# Changes to a minibinder against a Pseudomonadota head-tail connector protein

The starting design was an 89-residue minibinder that lay edge to edge with a strand of its target, a head-tail connector protein from Pseudomonadota. All structures and binding effects here were computed rather than measured, so experiments might disagree.

Target sequence: MKASLTVPPANEPLTLSEARLHLRVDLDDDNALIEALIVAAREQAEFLTGQRLITQTWEIELVAGERMGLEGLLPIQSITSTSPYTLDGHWPPTLISIEAATITLVCGFGDIETVPKSIRQWMLLRIGTLYEHRESLSIATGITALPHSVADGLLDPWRVPRL

Starting binder: GSLDASGIDPKLFEGLSDEEIVEKTKEIAKKYLDEIRKAGLGAHYFRINANGNYYPVQVNADGTVEIYKQRLSSYSSKPKKLFEGKLDQ

Folding the sequences together gives this model.
Amino acid sequence: MKASLTVPPANEPLTLSEARLHLRVDLDDDNALIEALIVAAREQAEFLTGQRLITQTWEIELVAGERMGLEGLLPIQSITSTSPYTLDGHWPPTLISIEAATITLVCGFGDIETVPKSIRQWMLLRIGTLYEHRESLSIATGITALPHSVADGLLDPWRVPRL
Amino acid sequence: GSLDASGIDPKLFEGLSDEEIVEKTKEIAKKYLDEIRKAGLGAHYFRINANGNYYPVQVNADGTVEIYKQRLSSYSSKPKKLFEGKLDQ
Repeated sequence: MKASLTVPPANEPLTLSEARLHLRVDLDDDNALIEALIVAAREQAEFLTGQRLITQTWEIELVAGERMGLEGLLPIQSITSTSPYTLDGHWPPTLISIEAATITLVCGFGDIETVPKSIRQWMLLRIGTLYEHRESLSIATGITALPHSVADGLLDPWRVPRL
Repeated sequence: GSLDASGIDPKLFEGLSDEEIVEKTKEIAKKYLDEIRKAGLGAHYFRINANGNYYPVQVNADGTVEIYKQRLSSYSSKPKKLFEGKLDQ
């Protein structure tokens, strides 16, 4: 199975201005860092929920009888396939291609306005934590080493079950 | 393209019952069926956003359509099947 992102998200779920306002930052010195923190928070939210936040298009090539789990590519907006497929009766579903297929899959909640507000709030809180510990991030092994906040419950309604 | 669902206005379904949404969706799906057959495609899946719900729809080149319901406020729930049948009978 080969999968590639063919139309990337048009934007991040938060703007630099929104993040700066939340962080109460007046100077531009940290703009590049804050932009990186927005990306990190988005990637973590996507990992924790199993969902893509902003509309994006994937192209997937399957051989006959191949199975592809759709966790990590939800919510599904559309699927177009060159050949018949089935979705199994489970959630998150598995796509099963009967014949070799090229699949065009559009996923994500939509544009920035459609991203659930609790996910956006979680991202702001996460950026706040990461920014507060920014000196450790320049020395430490990675930003995922910082503890997650008690606000992780903001993601719970949007988590797709994992195996 | 003509197969994407971006042109389906949620206001077309405002105030409709699930049964009315299913019937209206079958008419939309007939157009999609024509398009997938013309393009030599096997299936097309899209969703309708109405009344606080998604209504996922799969249209197959053999004329079968499946219509589901899923709450907008939760993607952790399995969609409930509302309809399955042939469009070109």

Gly42, Ala43 and Tyr45, in the binder's first strand, made backbone hydrogen bonds along the target's Ile79 to Thr82 stretch. Gln58, in the second strand, met target Tyr85. A binder loop spanning Tyr75 to Pro79 reached target Trp91 and Trp158.

Round 1. Changing Tyr45 to Phe and Pro79 to His was predicted to reduce affinity sharply. Binder Tyr45 had packed against target Ile76, Ser78, Ile79 and Leu87, and binder Pro79 against target Trp91. The variant had no reliable placement, so the lost hydroxyl and the lost proline rigidity both remained possible causes.

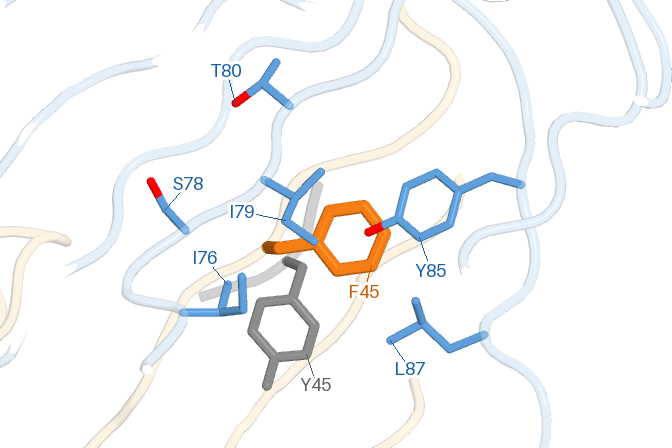
Tyr45 to Phe, laid onto the earlier pose near target Ile76, Ile79 and Leu87, with the old side chain gray, the new one orange and target residues blue. Here and below, any dashes link polar atoms that lie close in one sampled model; only those that persist from model to model count as bonds in the text.

Round 2. With Ala43 to Arg and Tyr45 to Ile, predicted binding dropped steeply. No convincing complex formed. Binder Ala43 had hydrogen-bonded to the backbone of target Ser81 and rested against target Tyr85, where a long, charged arginine may not have fitted. Isoleucine also replaced a broad ring with a shorter, branched side chain.

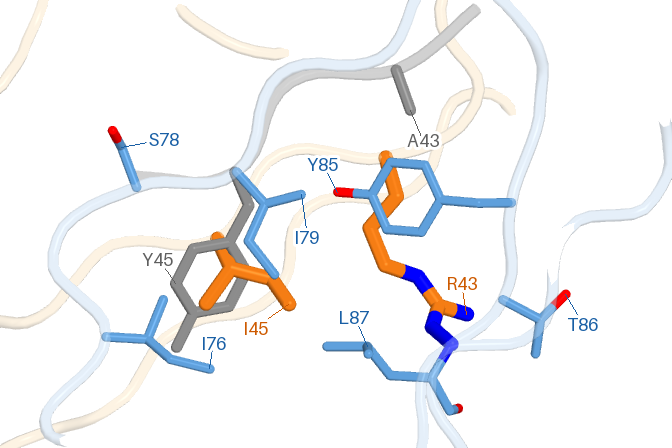
Tyr45 to Ile and Ala43 to Arg, with target Ile76, Ile79, Tyr85 and Leu87.

Round 3. In this binder, Tyr45 to Lys with Arg47 to Lys greatly reduced modelled binding. The pose became uncertain. Lysine at 45 would have brought a charge to a largely hydrophobic patch, while lysine at 47 lacked the guanidinium group of the arginine that had lain against target Gln77.

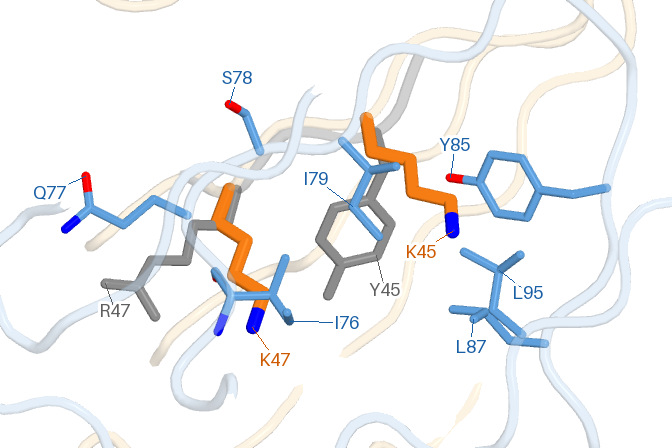
Tyr45 to Lys and Arg47 to Lys, laid onto the earlier pose near target Ile76, Gln77 and Ile79.

Round 4. When Arg47 to Trp was introduced alone, predicted affinity fell a long way. The binder no longer docked dependably. The site beside target Gln77 apparently suited a flexible, polar side chain better than a bulky, rigid ring.

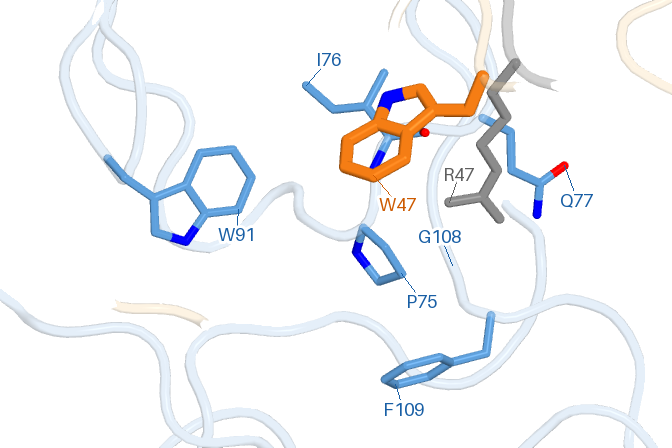
Arg47 to Trp, with target Ile76, Gln77, Gly108 and Phe109.

Round 5. Given Ala43 to Glu and Phe46 to Leu, the binder was predicted to bind much worse. It had no trustworthy pose. Glutamate added size and charge beside target Tyr85. Binder Phe46 had only grazed target Gln77 and Ser78, so any harm there may have come through the binder's own fold.

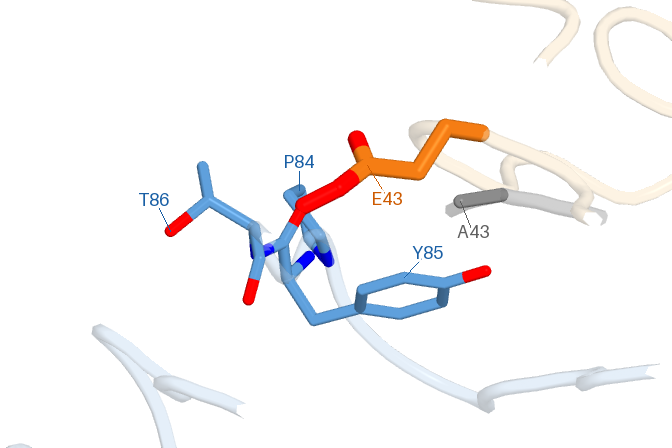
Ala43 to Glu, with target Pro84, Tyr85 and Thr86.

Round 6. Changing Gln58 to Val and Gln70 to Ile was expected to leave binding about as it was. Valine gave up glutamine's hydrogen bond to the target Tyr85 backbone but packed on both Tyr85 and Leu87, and isoleucine settled against target Trp91. Elsewhere, binder Ala43 and Asn60 reached target Pro84, while binder His44 lost its bond to target Ile79. Gains and losses seemed to cancel, and neither change was kept.

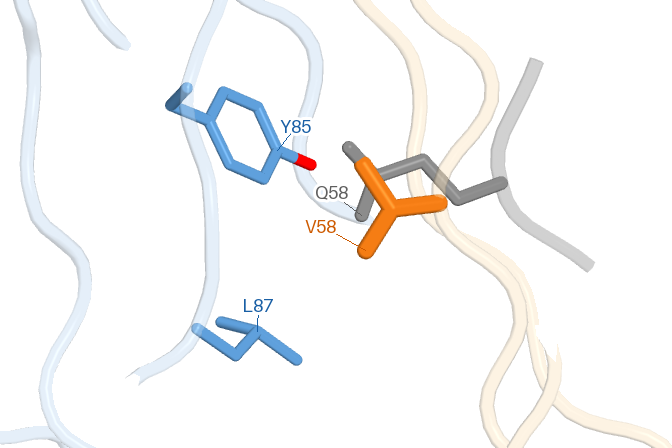
Gln58 to Val, with target Tyr85 and Leu87.

Round 7. Ala43 to Val with Tyr75 to Arg came out as strongly affinity-reducing in the prediction. No pose could be trusted. Valine added branching beside target Tyr85, and arginine put a charge where the binder's tyrosine ring had packed on target Gln51, Pro75 and Trp158. Either could have been responsible.

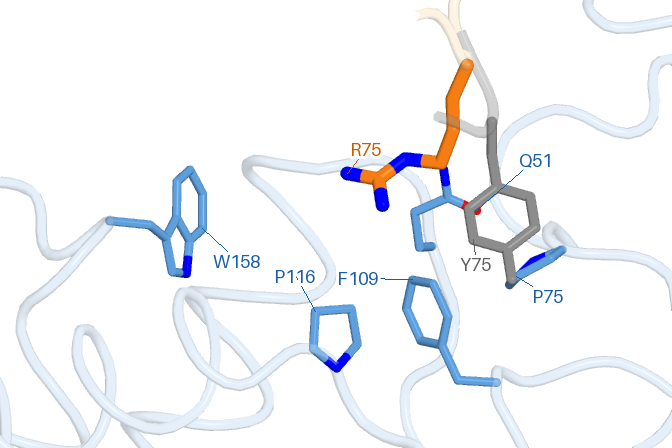
Tyr75 to Arg, with target Gln51, Pro75 and Trp158.

Round 8. With Gln58 to His, predicted binding went up. Glutamine had packed on target Tyr85 and bonded to its backbone. Histidine also packed on and hydrogen-bonded to Tyr85, and reached target Leu87 as well, while binder Tyr45 gained a bond to the target Ile76 backbone. A polar ring seemed to offer packing without sacrificing hydrogen bonding. This became the best design so far.

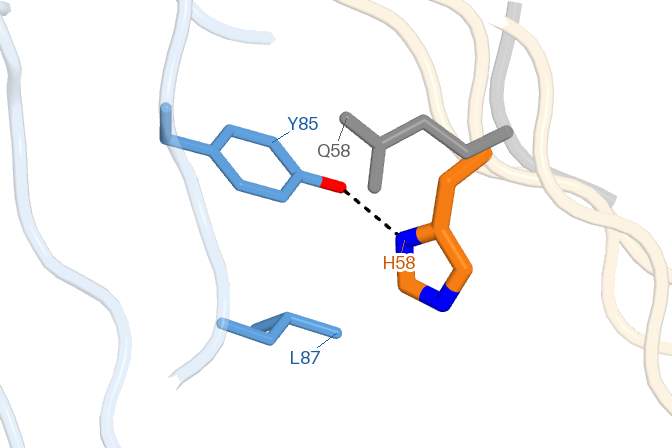
Gln58 to His, with target Tyr85 and Leu87.

Round 9. His44 to Trp with Tyr75 to Phe cut modelled binding severely. Binder His44 had hydrogen-bonded to target Thr80 and the Ile79 backbone, but tryptophan merely brushed that strand. Phenylalanine kept the packing on target Pro75 and Trp158 and added target Phe109. The missing bonds made position 44 the likelier cause, though it was not tested alone.

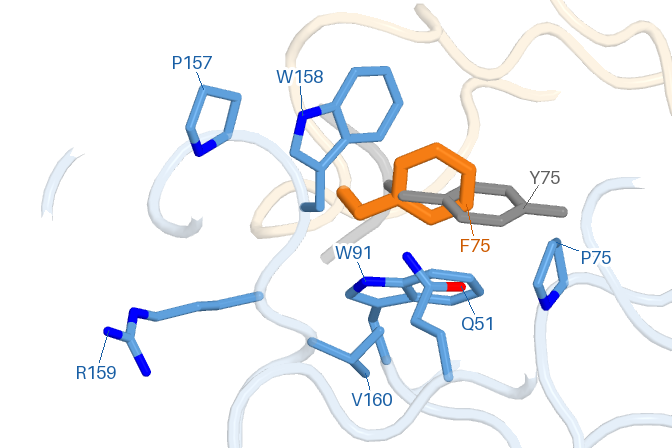
Tyr75 to Phe, with the old binder laid onto the new pose near target Pro75, Pro157 and Trp158.

Round 10. When Leu3 to Met and Gln70 to Arg were put in, computed affinity fell heavily. The binder's placement became doubtful. The original residues had made only glancing contact, Leu3 with target Thr80 and Gln70 with target Trp91, so the contacts did not explain the loss.

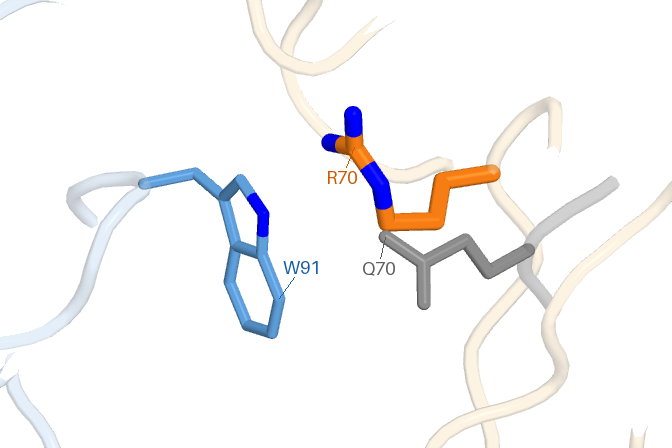
Gln70 to Arg, with target Trp91.

Round 11. Given only Ala43 to Thr, the binder was expected to bind far worse. No credible complex remained. Even this modest enlargement was enough, which suggested that alanine's methyl group had little spare room between the paired strands and target Tyr85. Crowding would also fit the earlier arginine, glutamate and valine variants.

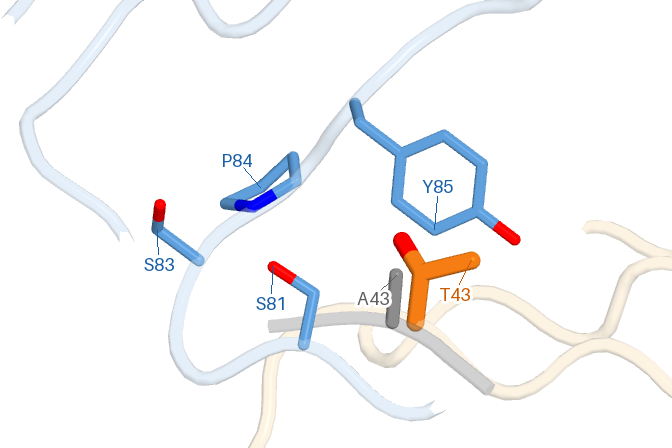
Ala43 to Thr, with target Ser81, Pro84 and Tyr85.

Round 12. Changing Leu72 to Ile and Tyr75 to Pro was expected to improve binding. Isoleucine, like leucine, only skimmed target Trp158. The new proline lost tyrosine's contact with target Pro75 but packed on target Gln51, Pro157 and Trp158, and its backbone bonded to target Trp91. Binder Gln70 also met Trp91, although binder His58 lost its hydrogen bond to target Tyr85. Proline may have stiffened the loop in a helpful shape, but its effect was not isolated. Both changes joined His58 in the best design so far.

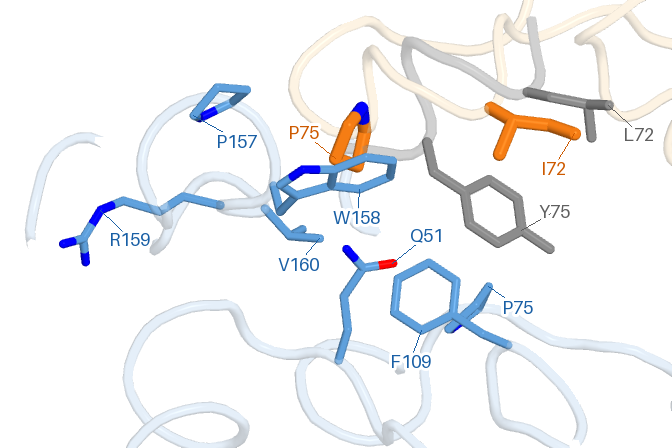
Tyr75 to Pro and Leu72 to Ile, with target Gln51, Pro157 and Trp158.

Round 13. Ala5 to Thr with Ser77 to Lys was predicted to be roughly affinity-neutral. Binder position 5 had no lasting target contact either way, and position 77 stayed at the fringe of target Trp91. Both were probably too peripheral to matter, and neither was kept.

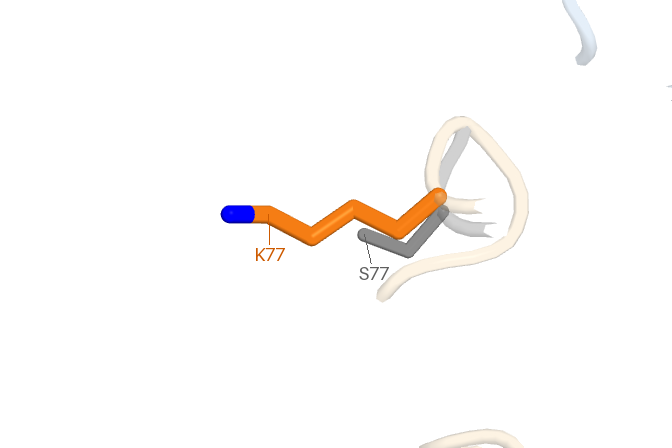
Ser77 to Lys, with no target residue close enough to be drawn.

Round 14. With Ala43 to His and Lys78 to Phe, predicted binding went down sharply. The complex could not be placed with confidence. Histidine again enlarged position 43. Binder Lys78 had packed on target Trp91 and bonded to the target Gly89 backbone, a bond that a phenylalanine side chain could not make.

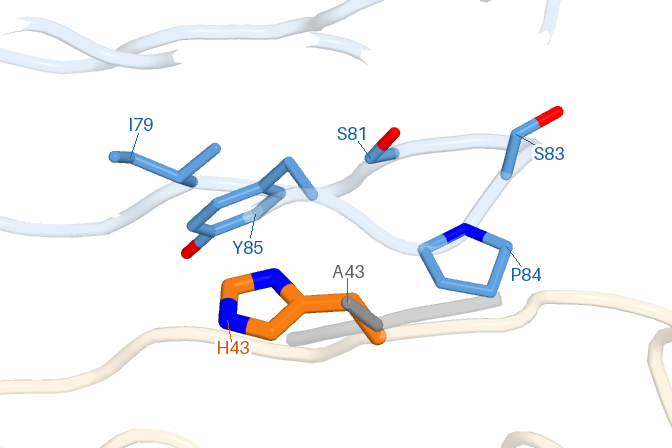
Ala43 to His, laid onto the earlier pose near target Ser81, Pro84 and Tyr85.

Round 15. Tyr45 to Met with Pro56 to Trp boosted modelled binding. Methionine kept the backbone bond and packing with target Ile79 but gave up tyrosine's contacts with Ile76, Gln77 and Ser78. Tryptophan hydrogen-bonded to the target Ile76 backbone, where proline had made no steady contact. Binder Arg47 gained bonds to the backbones of target Gln77, Gly108 and Phe109. The slimmer methionine may have made room for tryptophan, but neither was tested alone. Both were kept.

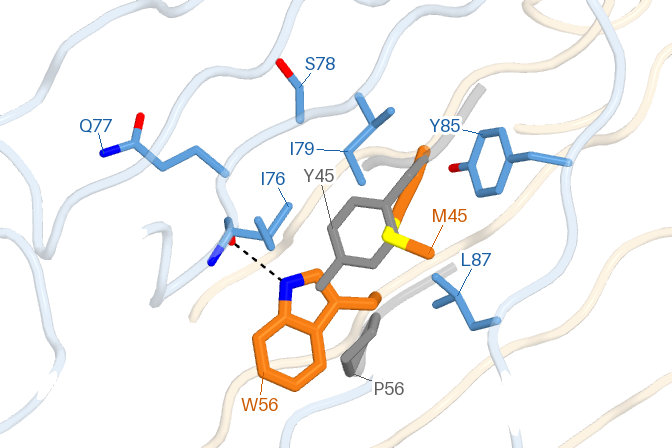
Tyr45 to Met and Pro56 to Trp, with target Ile76, Gln77 and Ile79.

The round 15 design was the best overall, carrying Met45, Trp56, His58, Ile72 and Pro75. It had a confidently modelled interface and was predicted to bind far better than the starting design.

Final binder: GSLDASGIDPKLFEGLSDEEIVEKTKEIAKKYLDEIRKAGLGAHMFRINANGNYYWVHVNADGTVEIYKQRISSPSSKPKKLFEGKLDQ

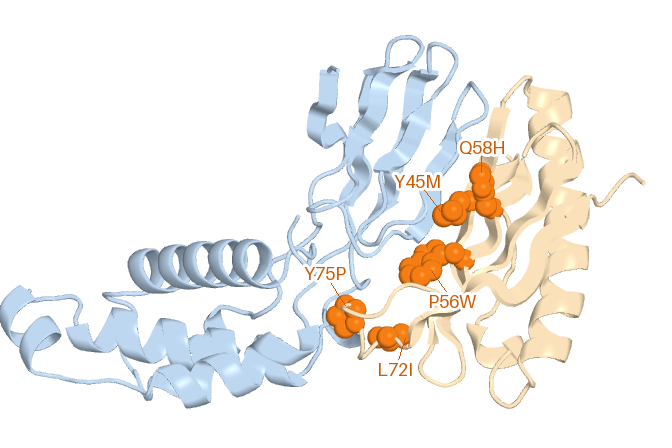
The whole final complex, with the target pale blue, the binder pale orange and side chains that differ from the start as orange spheres.

The predictions favored a binder that paired its first strand with the target's Gln77 to Thr82 edge. Along that strand they favored a small alanine at 43, a hydrogen-bonding histidine at 44, and arginine at 47 reaching the target backbone. Position 45 did well with tyrosine, or better with methionine when accompanied by tryptophan at 56. Histidine at 58 suited target Tyr85. In the binder's loop, the favored set was isoleucine at 72 and proline at 75 against target Trp158, with Lys78 and Pro79 on target Trp91.

The clearest things to avoid were a larger side chain at 43 and tryptophan at 47. Tryptophan at 44, phenylalanine, isoleucine or lysine at 45, arginine at 70 or 75, phenylalanine at 78 and histidine at 79 also appeared in poor predictions, but only alongside other changes.